# Mutating a nanobody against an archaeal CRM domain-containing protein

The target is a CRM domain-containing protein from Archaea.

Target sequence: MMKAPLHIIKYAKNRDLLVSLRIGKEGVTDSLIKELDAQLRSKNIIKLKANKQILASSEQRNTVFLDLANSTNSSLIFQRGNVAVYWRPK

Starting nanobody, numbered sequentially along the chain: QVQLQESGGGLVQPGGSLRLSCAASGLVDSIYAIGWFRQAPGKEREFVAMIRWYGTRTDYADSVKGRFTISRDNGKNTVYLQMDSLKPEDTAVYYCAAQVVVTVGGYLQISPFSWGQGTQVTVSS

All structures and all gains or losses in binding described here are computational predictions, and none has been checked by experiment.

## Round 1: Y54P

Tyr54, in the nanobody's CDR2, rests against Gln60, Thr63 and Val64 on a target helix. Replacing it with proline is predicted to impair binding severely, and the starting design remains the running best. The mutant cannot be placed on the target with confidence. Proline removes a broad aromatic surface and also restricts the backbone, so either lost packing or a distorted loop could be responsible.

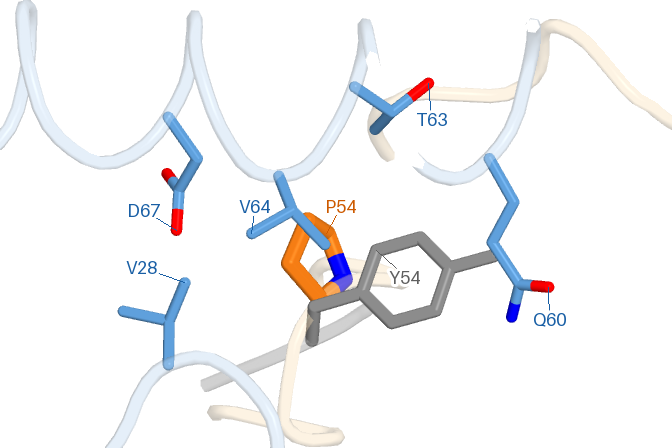
Y54P near target Val28, Gln60, Thr63, Val64 and Asp67, with the old side chain in gray, the new one in orange and target residues in blue. In every panel, a dashed line is a polar contact in that particular model; the discussion ignores those that don't recur across predictions.

## Round 2: Y107E

Tyr107 in CDR3 has no lasting contact with the target. With glutamate there, predicted affinity increases, and Y107E joins the running best. Glu107 does not engage the target either, so the contacts leave the gain unexplained. An effect on the loop's conformation or on overall charge is possible.

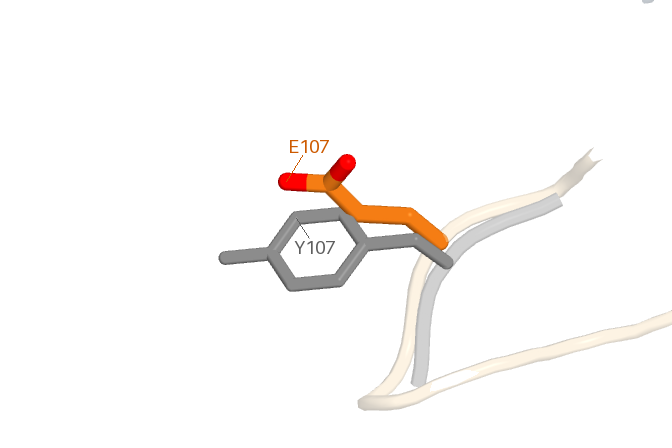
Y107E, with no target residue near enough to draw.

## Round 3: S30H

Ser30 in CDR1 only grazes the target's Glu59 and Thr63. The histidine mutant underperforms the running best in silico and is dropped. His30 does lean on Glu59, and nanobody Ile110 reaches target Leu66, but the neighboring Asp29 loses its hydrogen bonds to target Ser57 and Gln60. The bulkier side chain probably shifts CDR1, giving up polar contacts worth more than the added packing.

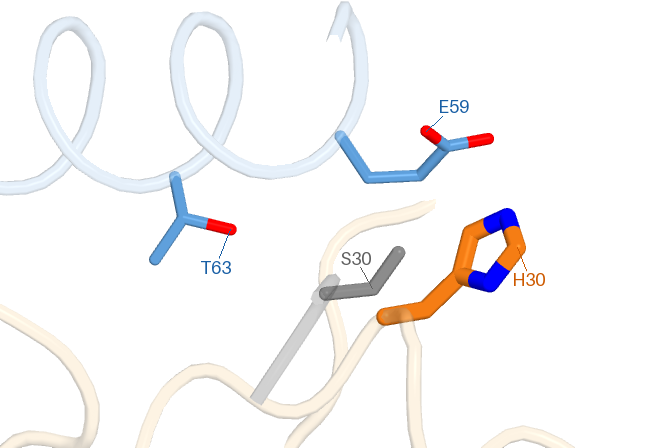
S30H beside target Glu59 and Thr63.

## Round 4: V28I

The nanobody's Val28, also in CDR1, makes no steady contact with the target. Isoleucine, one methylene larger, gives a better predicted binder and is carried forward. Ile28 stays off the target too, but the backbone of Asp29 now hydrogen-bonds to target Thr63, while nanobody Tyr32 loses its packing against that threonine. The benefit may come from a small adjustment in how the loop sits.

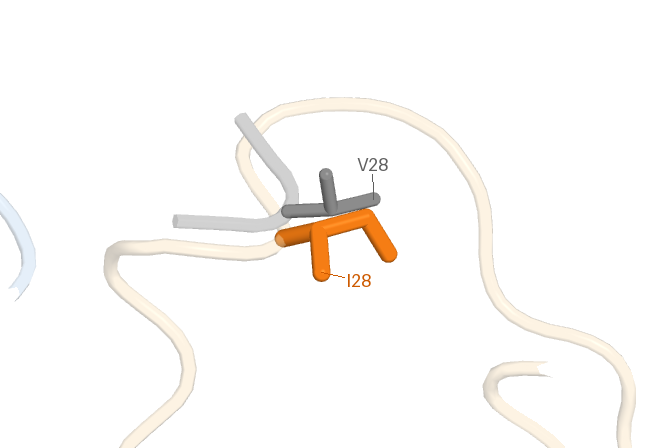
V28I in the nanobody, with no target residue within drawing range.

## Round 5: R52Y

Arg52 in CDR2 forms a salt bridge with target Asp67 and a hydrogen bond with Ser71. Tyrosine in its place is predicted to diminish binding sharply and is not kept.

Tyr52 merely brushes Asp67, and nanobody Asp29 loses its hydrogen bonds to Ser57, Gln60 and Thr63. There are gains elsewhere: Tyr32 meets Thr63 and hydrogen-bonds to Asp67, and Tyr54 pairs backbone to backbone with target Val28. These apparently cannot replace a positive charge facing the aspartate.

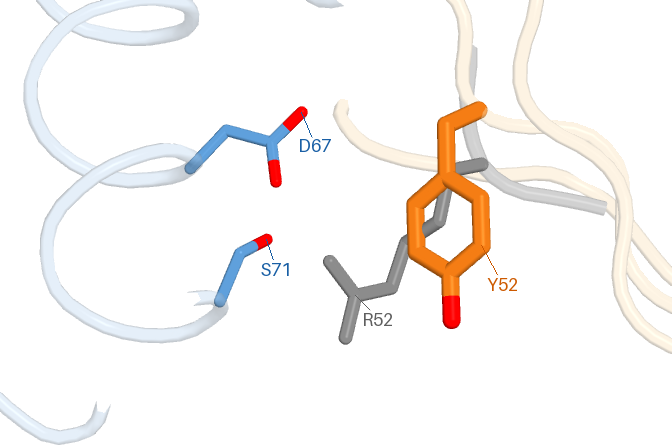
R52Y with target Asp67 and Ser71.

## Round 6: L108I

Leu108 in CDR3 lies against target Asn62 and Leu66. Its isomer isoleucine makes a much poorer predicted binder, so leucine stays.

Ile108 retains both partners and adds target Leu76, while nanobody Tyr32 and Ile110 pick up Thr63 and Leu66, respectively. Asp29, however, loses its hydrogen bonds to Gln60 and Thr63. Branching next to the backbone may seat CDR3 differently and disturb CDR1 in turn. Touching more of the target does not guarantee a better fit.

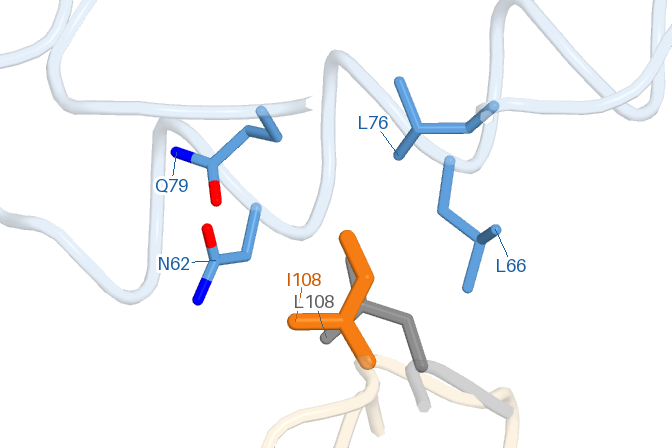
L108I among target Asn62, Leu66, Leu76 and Gln79.

## Round 7: V101N

Val101 in CDR3 nestles among target Asn62, Thr63 and Leu66. When it becomes asparagine, predicted affinity decreases steeply, and the running best is unchanged. No reliable binding arrangement emerges for the mutant. Asparagine is similar in size, but its amide needs hydrogen-bond partners, and burying it beside Leu66 would probably cost more than it returns.

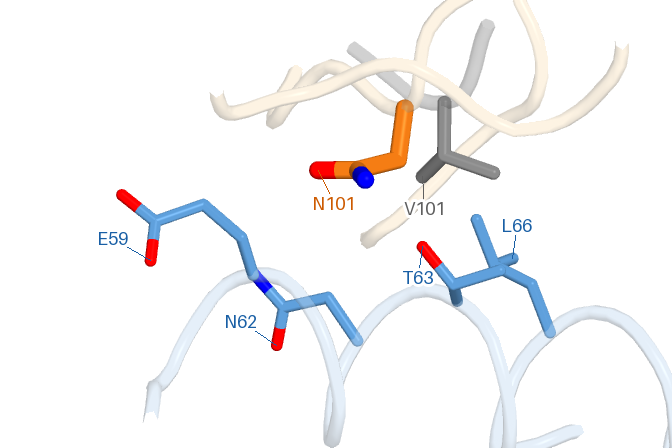
V101N with target Glu59, Asn62, Thr63 and Leu66.

## Round 8: Y32K

Tyr32 in CDR1 lies against target Asp67. Lysine here is predicted to impair binding, and the mutation is set aside.

Lys32 keeps that contact and forms a salt bridge with Asp67, and nanobody Ile110 gains target Asn70. Meanwhile Arg57 in CDR2 loses its own salt bridge to Asp67, along with its contacts to Ile33 and Ser71. With Arg52 and Arg57 already serving this aspartate, another positive charge seems to compete with them.

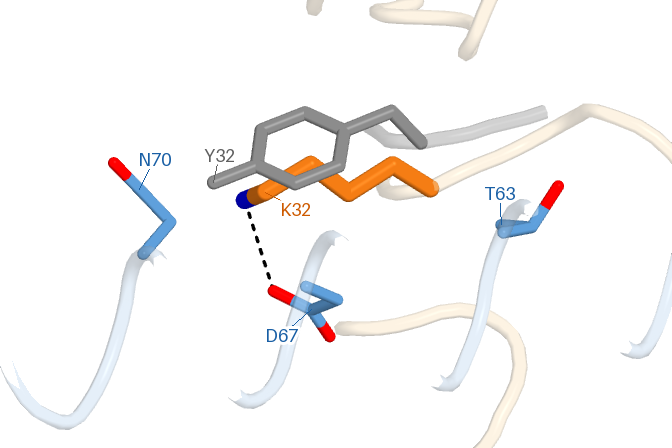
Y32K facing target Thr63, Asp67 and Asn70.

## Round 9: L108P

Leu108, still packed against target Asn62 and Leu66, is now changed to proline. This version underperforms in silico by a wide margin and is discarded. Pro108 only skims Met1, Asn62 and Leu66, and the Asp29 backbone lets go of Thr63, although nanobody Tyr32 and Ile110 gain packing on Thr63 and Leu66. Proline probably lacks the reach to cover this patch and may also bend CDR3.

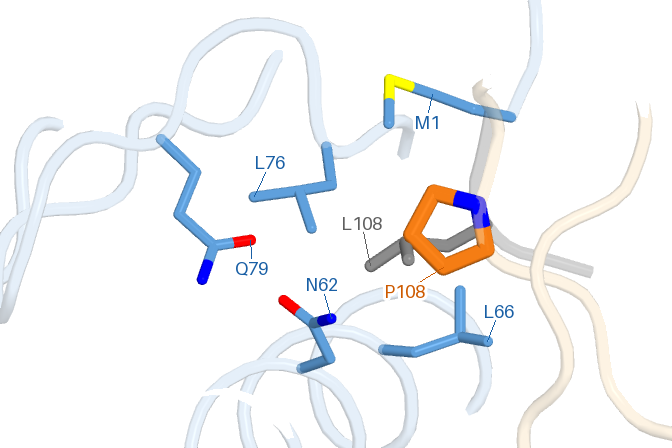
L108P near target Met1, Asn62, Leu66, Leu76 and Gln79.

## Round 10: Y32F

This mutation removes only the hydroxyl from Tyr32, whose side chain rests on target Asp67. The phenylalanine variant outperforms the running best in silico and takes its place. Phe32 contacts both Asp67 and Asn70, nanobody Arg52 gains a hydrogen bond to Asn70, and Ile110 meets Leu66. The ring seems to be the useful part, and losing the hydroxyl may give Arg52 easier access to Asn70.

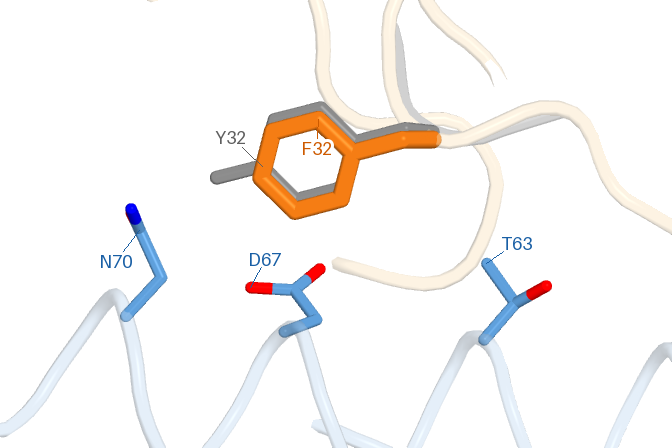
Y32F alongside target Thr63, Asp67 and Asn70.

## Round 11: F32L

Phe32, lying across target Asp67 and Asn70, is exchanged for leucine. Predicted affinity decreases, so phenylalanine is retained. Leu32 contacts Thr63 and Asp67 but not Asn70, and Arg52 loses its hydrogen bond to that asparagine, while the nanobody's Ser30 backbone gains one to Thr63. Hydrophobicity alone appears insufficient, and a flat ring probably covers this stretch of helix better.

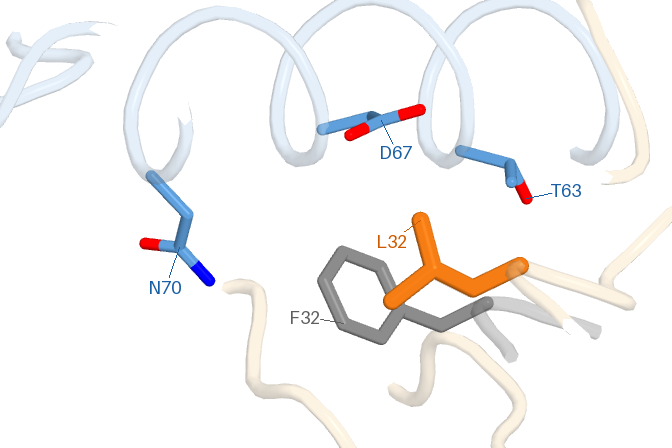
F32L next to target Thr63, Asp67 and Asn70.

## Round 12: L108V

Valine shortens the Leu108 side chain where it meets target Asn62 and Leu66. The result is a poorer predicted binder, and it is not adopted. Val108 touches the same residues, with no contact changes elsewhere. Like isoleucine, it branches next to the backbone, which suggests that leucine's shape matters. The contacts do not explain why valine costs less than isoleucine.

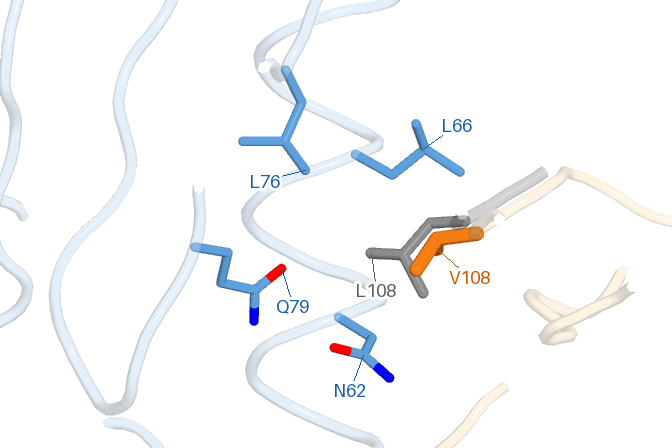
L108V with target Asn62, Leu66, Leu76 and Gln79.

## Round 13: F113Y

Phe113 in CDR3 has no persistent target contact. Adding a hydroxyl to make tyrosine is predicted to boost binding, and the mutation enters the running best. Tyr113 also stays clear of the target, but over in CDR1 the Ser30 backbone gains a hydrogen bond to target Thr63. The effect is presumably indirect, perhaps through the way the loops support one another.

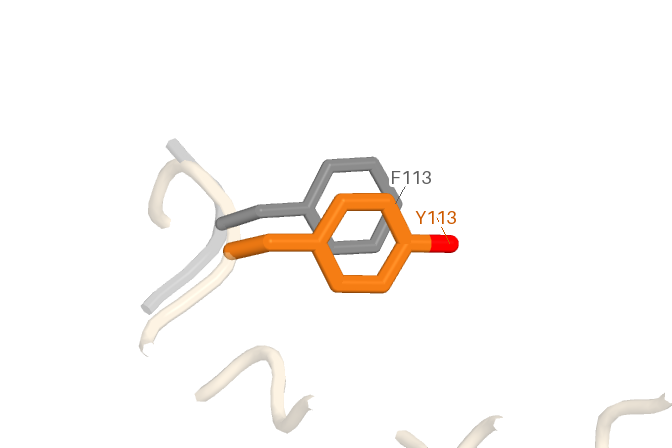
F113Y, with no target residue close enough to show.

## Round 14: R52F

Arg52 at this point pairs with target Asp67 and hydrogen-bonds to Asn70. With phenylalanine, predicted affinity decreases greatly, and arginine stays.

Phe52 hardly reaches Asp67, and the backbones of Asp29 and Ser30 both release Thr63. Nanobody Tyr54 and Thr56 form backbone hydrogen bonds with target Val28, and Phe32 meets Thr63. The shift resembles that seen with R52Y, suggesting that the salt bridge helps set the position of the whole nanobody.

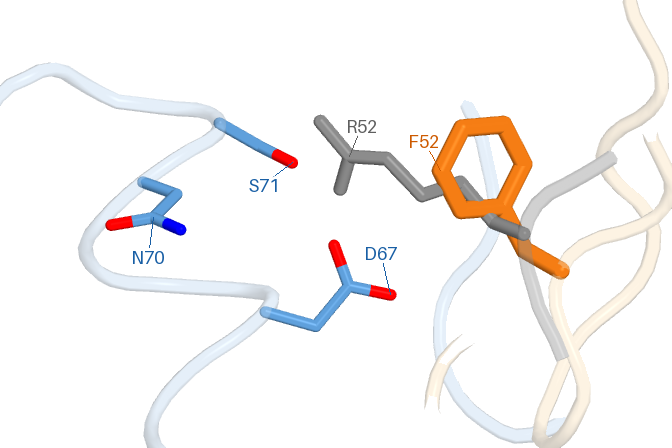
R52F opposite target Asp67, Asn70 and Ser71.

## Round 15: D29Y

Asp29 in CDR1 hydrogen-bonds to target Ser57, sits against Glu59 and Gln60, and binds Thr63 through its backbone. Tyrosine is predicted to diminish binding and is not carried forward.

Tyr29 preserves the Gln60 contact and the backbone bond but loses Ser57 and Glu59. The hydrogen bonds from nanobody Ser30 to Thr63 and from Arg57 to Ser71 also disappear. A short hydrogen-bond acceptor seems to suit the start of this helix better than a large ring, even with the acidic Glu59 nearby.

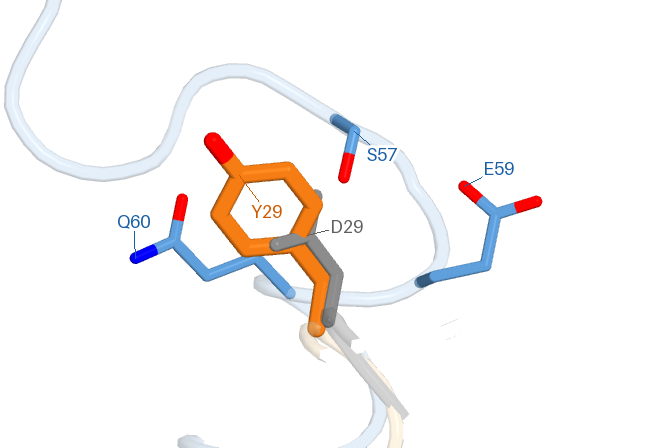
D29Y by target Ser57, Glu59 and Gln60.

## Round 16: R57S

The nanobody's Arg57 lies against target Ile33, forms a salt bridge with Asp67 and hydrogen-bonds to Ser71. The serine mutant underperforms in silico, leaving the running best as it is. The new side chain makes no stable target contact, probably because it has neither the length nor the charge. The penalty is smaller than for the aromatic replacements of Arg52, though the different substitutions make that an imperfect comparison.

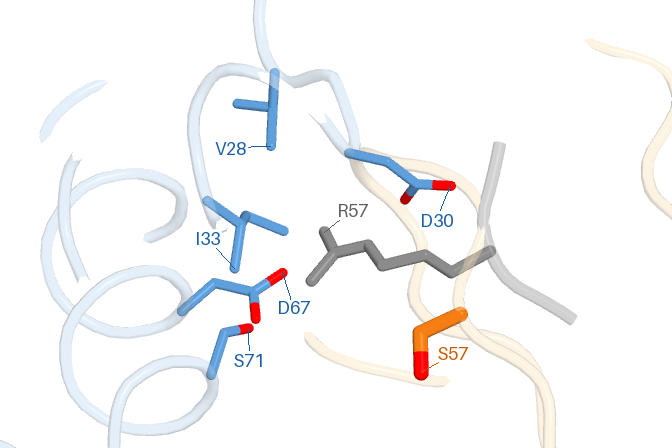
R57S with target Val28, Asp30, Ile33, Asp67 and Ser71.

## Round 17: F32E

Phe32, resting on target Asp67, is mutated to glutamate. This is predicted to impair binding drastically, and phenylalanine remains. The modelled complex is too uncertain to assign contacts. The likely cause is that the mutation both removes the ring and puts a negative charge beside the acidic Asp67.

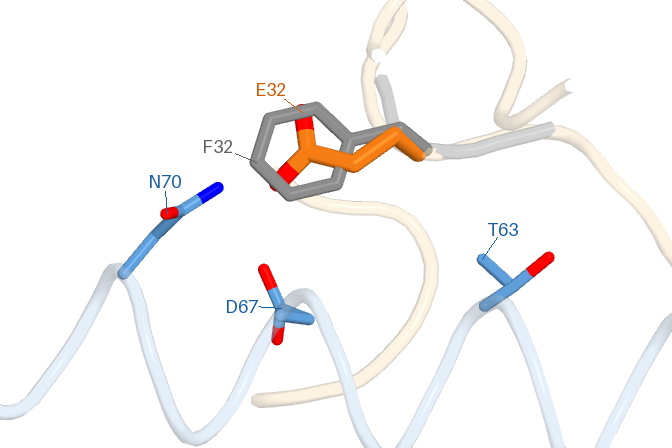
F32E close to target Thr63, Asp67 and Asn70.

## The best design and what the target favors

The best design overall is the one reached in round 13, carrying V28I, Y32F, Y107E and F113Y. It is a far better predicted binder than the starting nanobody, and its interface is modelled with confidence.

Its sequence: QVQLQESGGGLVQPGGSLRLSCAASGLIDSIFAIGWFRQAPGKEREFVAMIRWYGTRTDYADSVKGRFTISRDNGKNTVYLQMDSLKPEDTAVYYCAAQVVVTVGGELQISPYSWGQGTQVTVSS

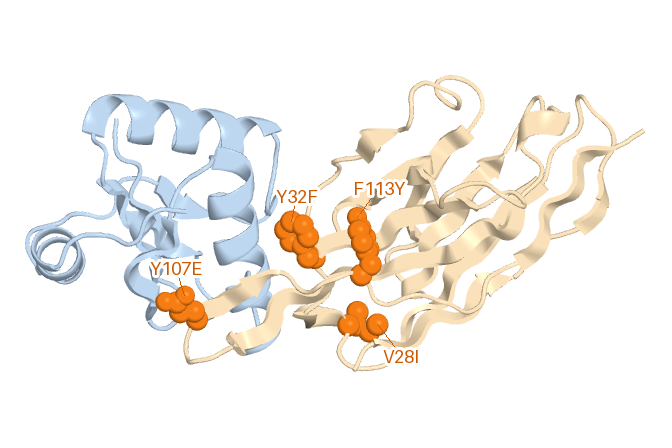
The whole final complex, with the target in pale blue, the nanobody in pale orange and the side chains that differ from the start as orange spheres.

The predictions favor a binder that covers the target helix from Glu59 to Ser71. Target Asp67 is the charged anchor, served by arginines at nanobody positions 52 and 57, which also hydrogen-bond to Asn70 and Ser71, respectively. Position 32 does best with phenylalanine against Asp67, while Ile110 lies against Asn70.

Around target Asn62, Thr63 and Leu66, the preference is for nonpolar side chains of the right shape: valine at nanobody position 101 and leucine at 108. Tyr54 covers target Gln60, Thr63 and Val64. In CDR1, the small Asp29 and Ser30 are favored, with the aspartate bonding to target Ser57 and both backbones to Thr63. Ile28, Glu107 and Tyr113 are each predicted to help without any steady target contact, so residues outside the interface deserve attention too.

The predictions argue against replacing either arginine with the neutral residues tried, placing either charge or leucine at position 32, putting a polar amide at 101, and adding bulk at 29 or 30. They also disfavor proline at 54 or 108 and beta-branched side chains at 108. A new contact tends not to help when it displaces the existing bonds to Asp67 or those made by CDR1.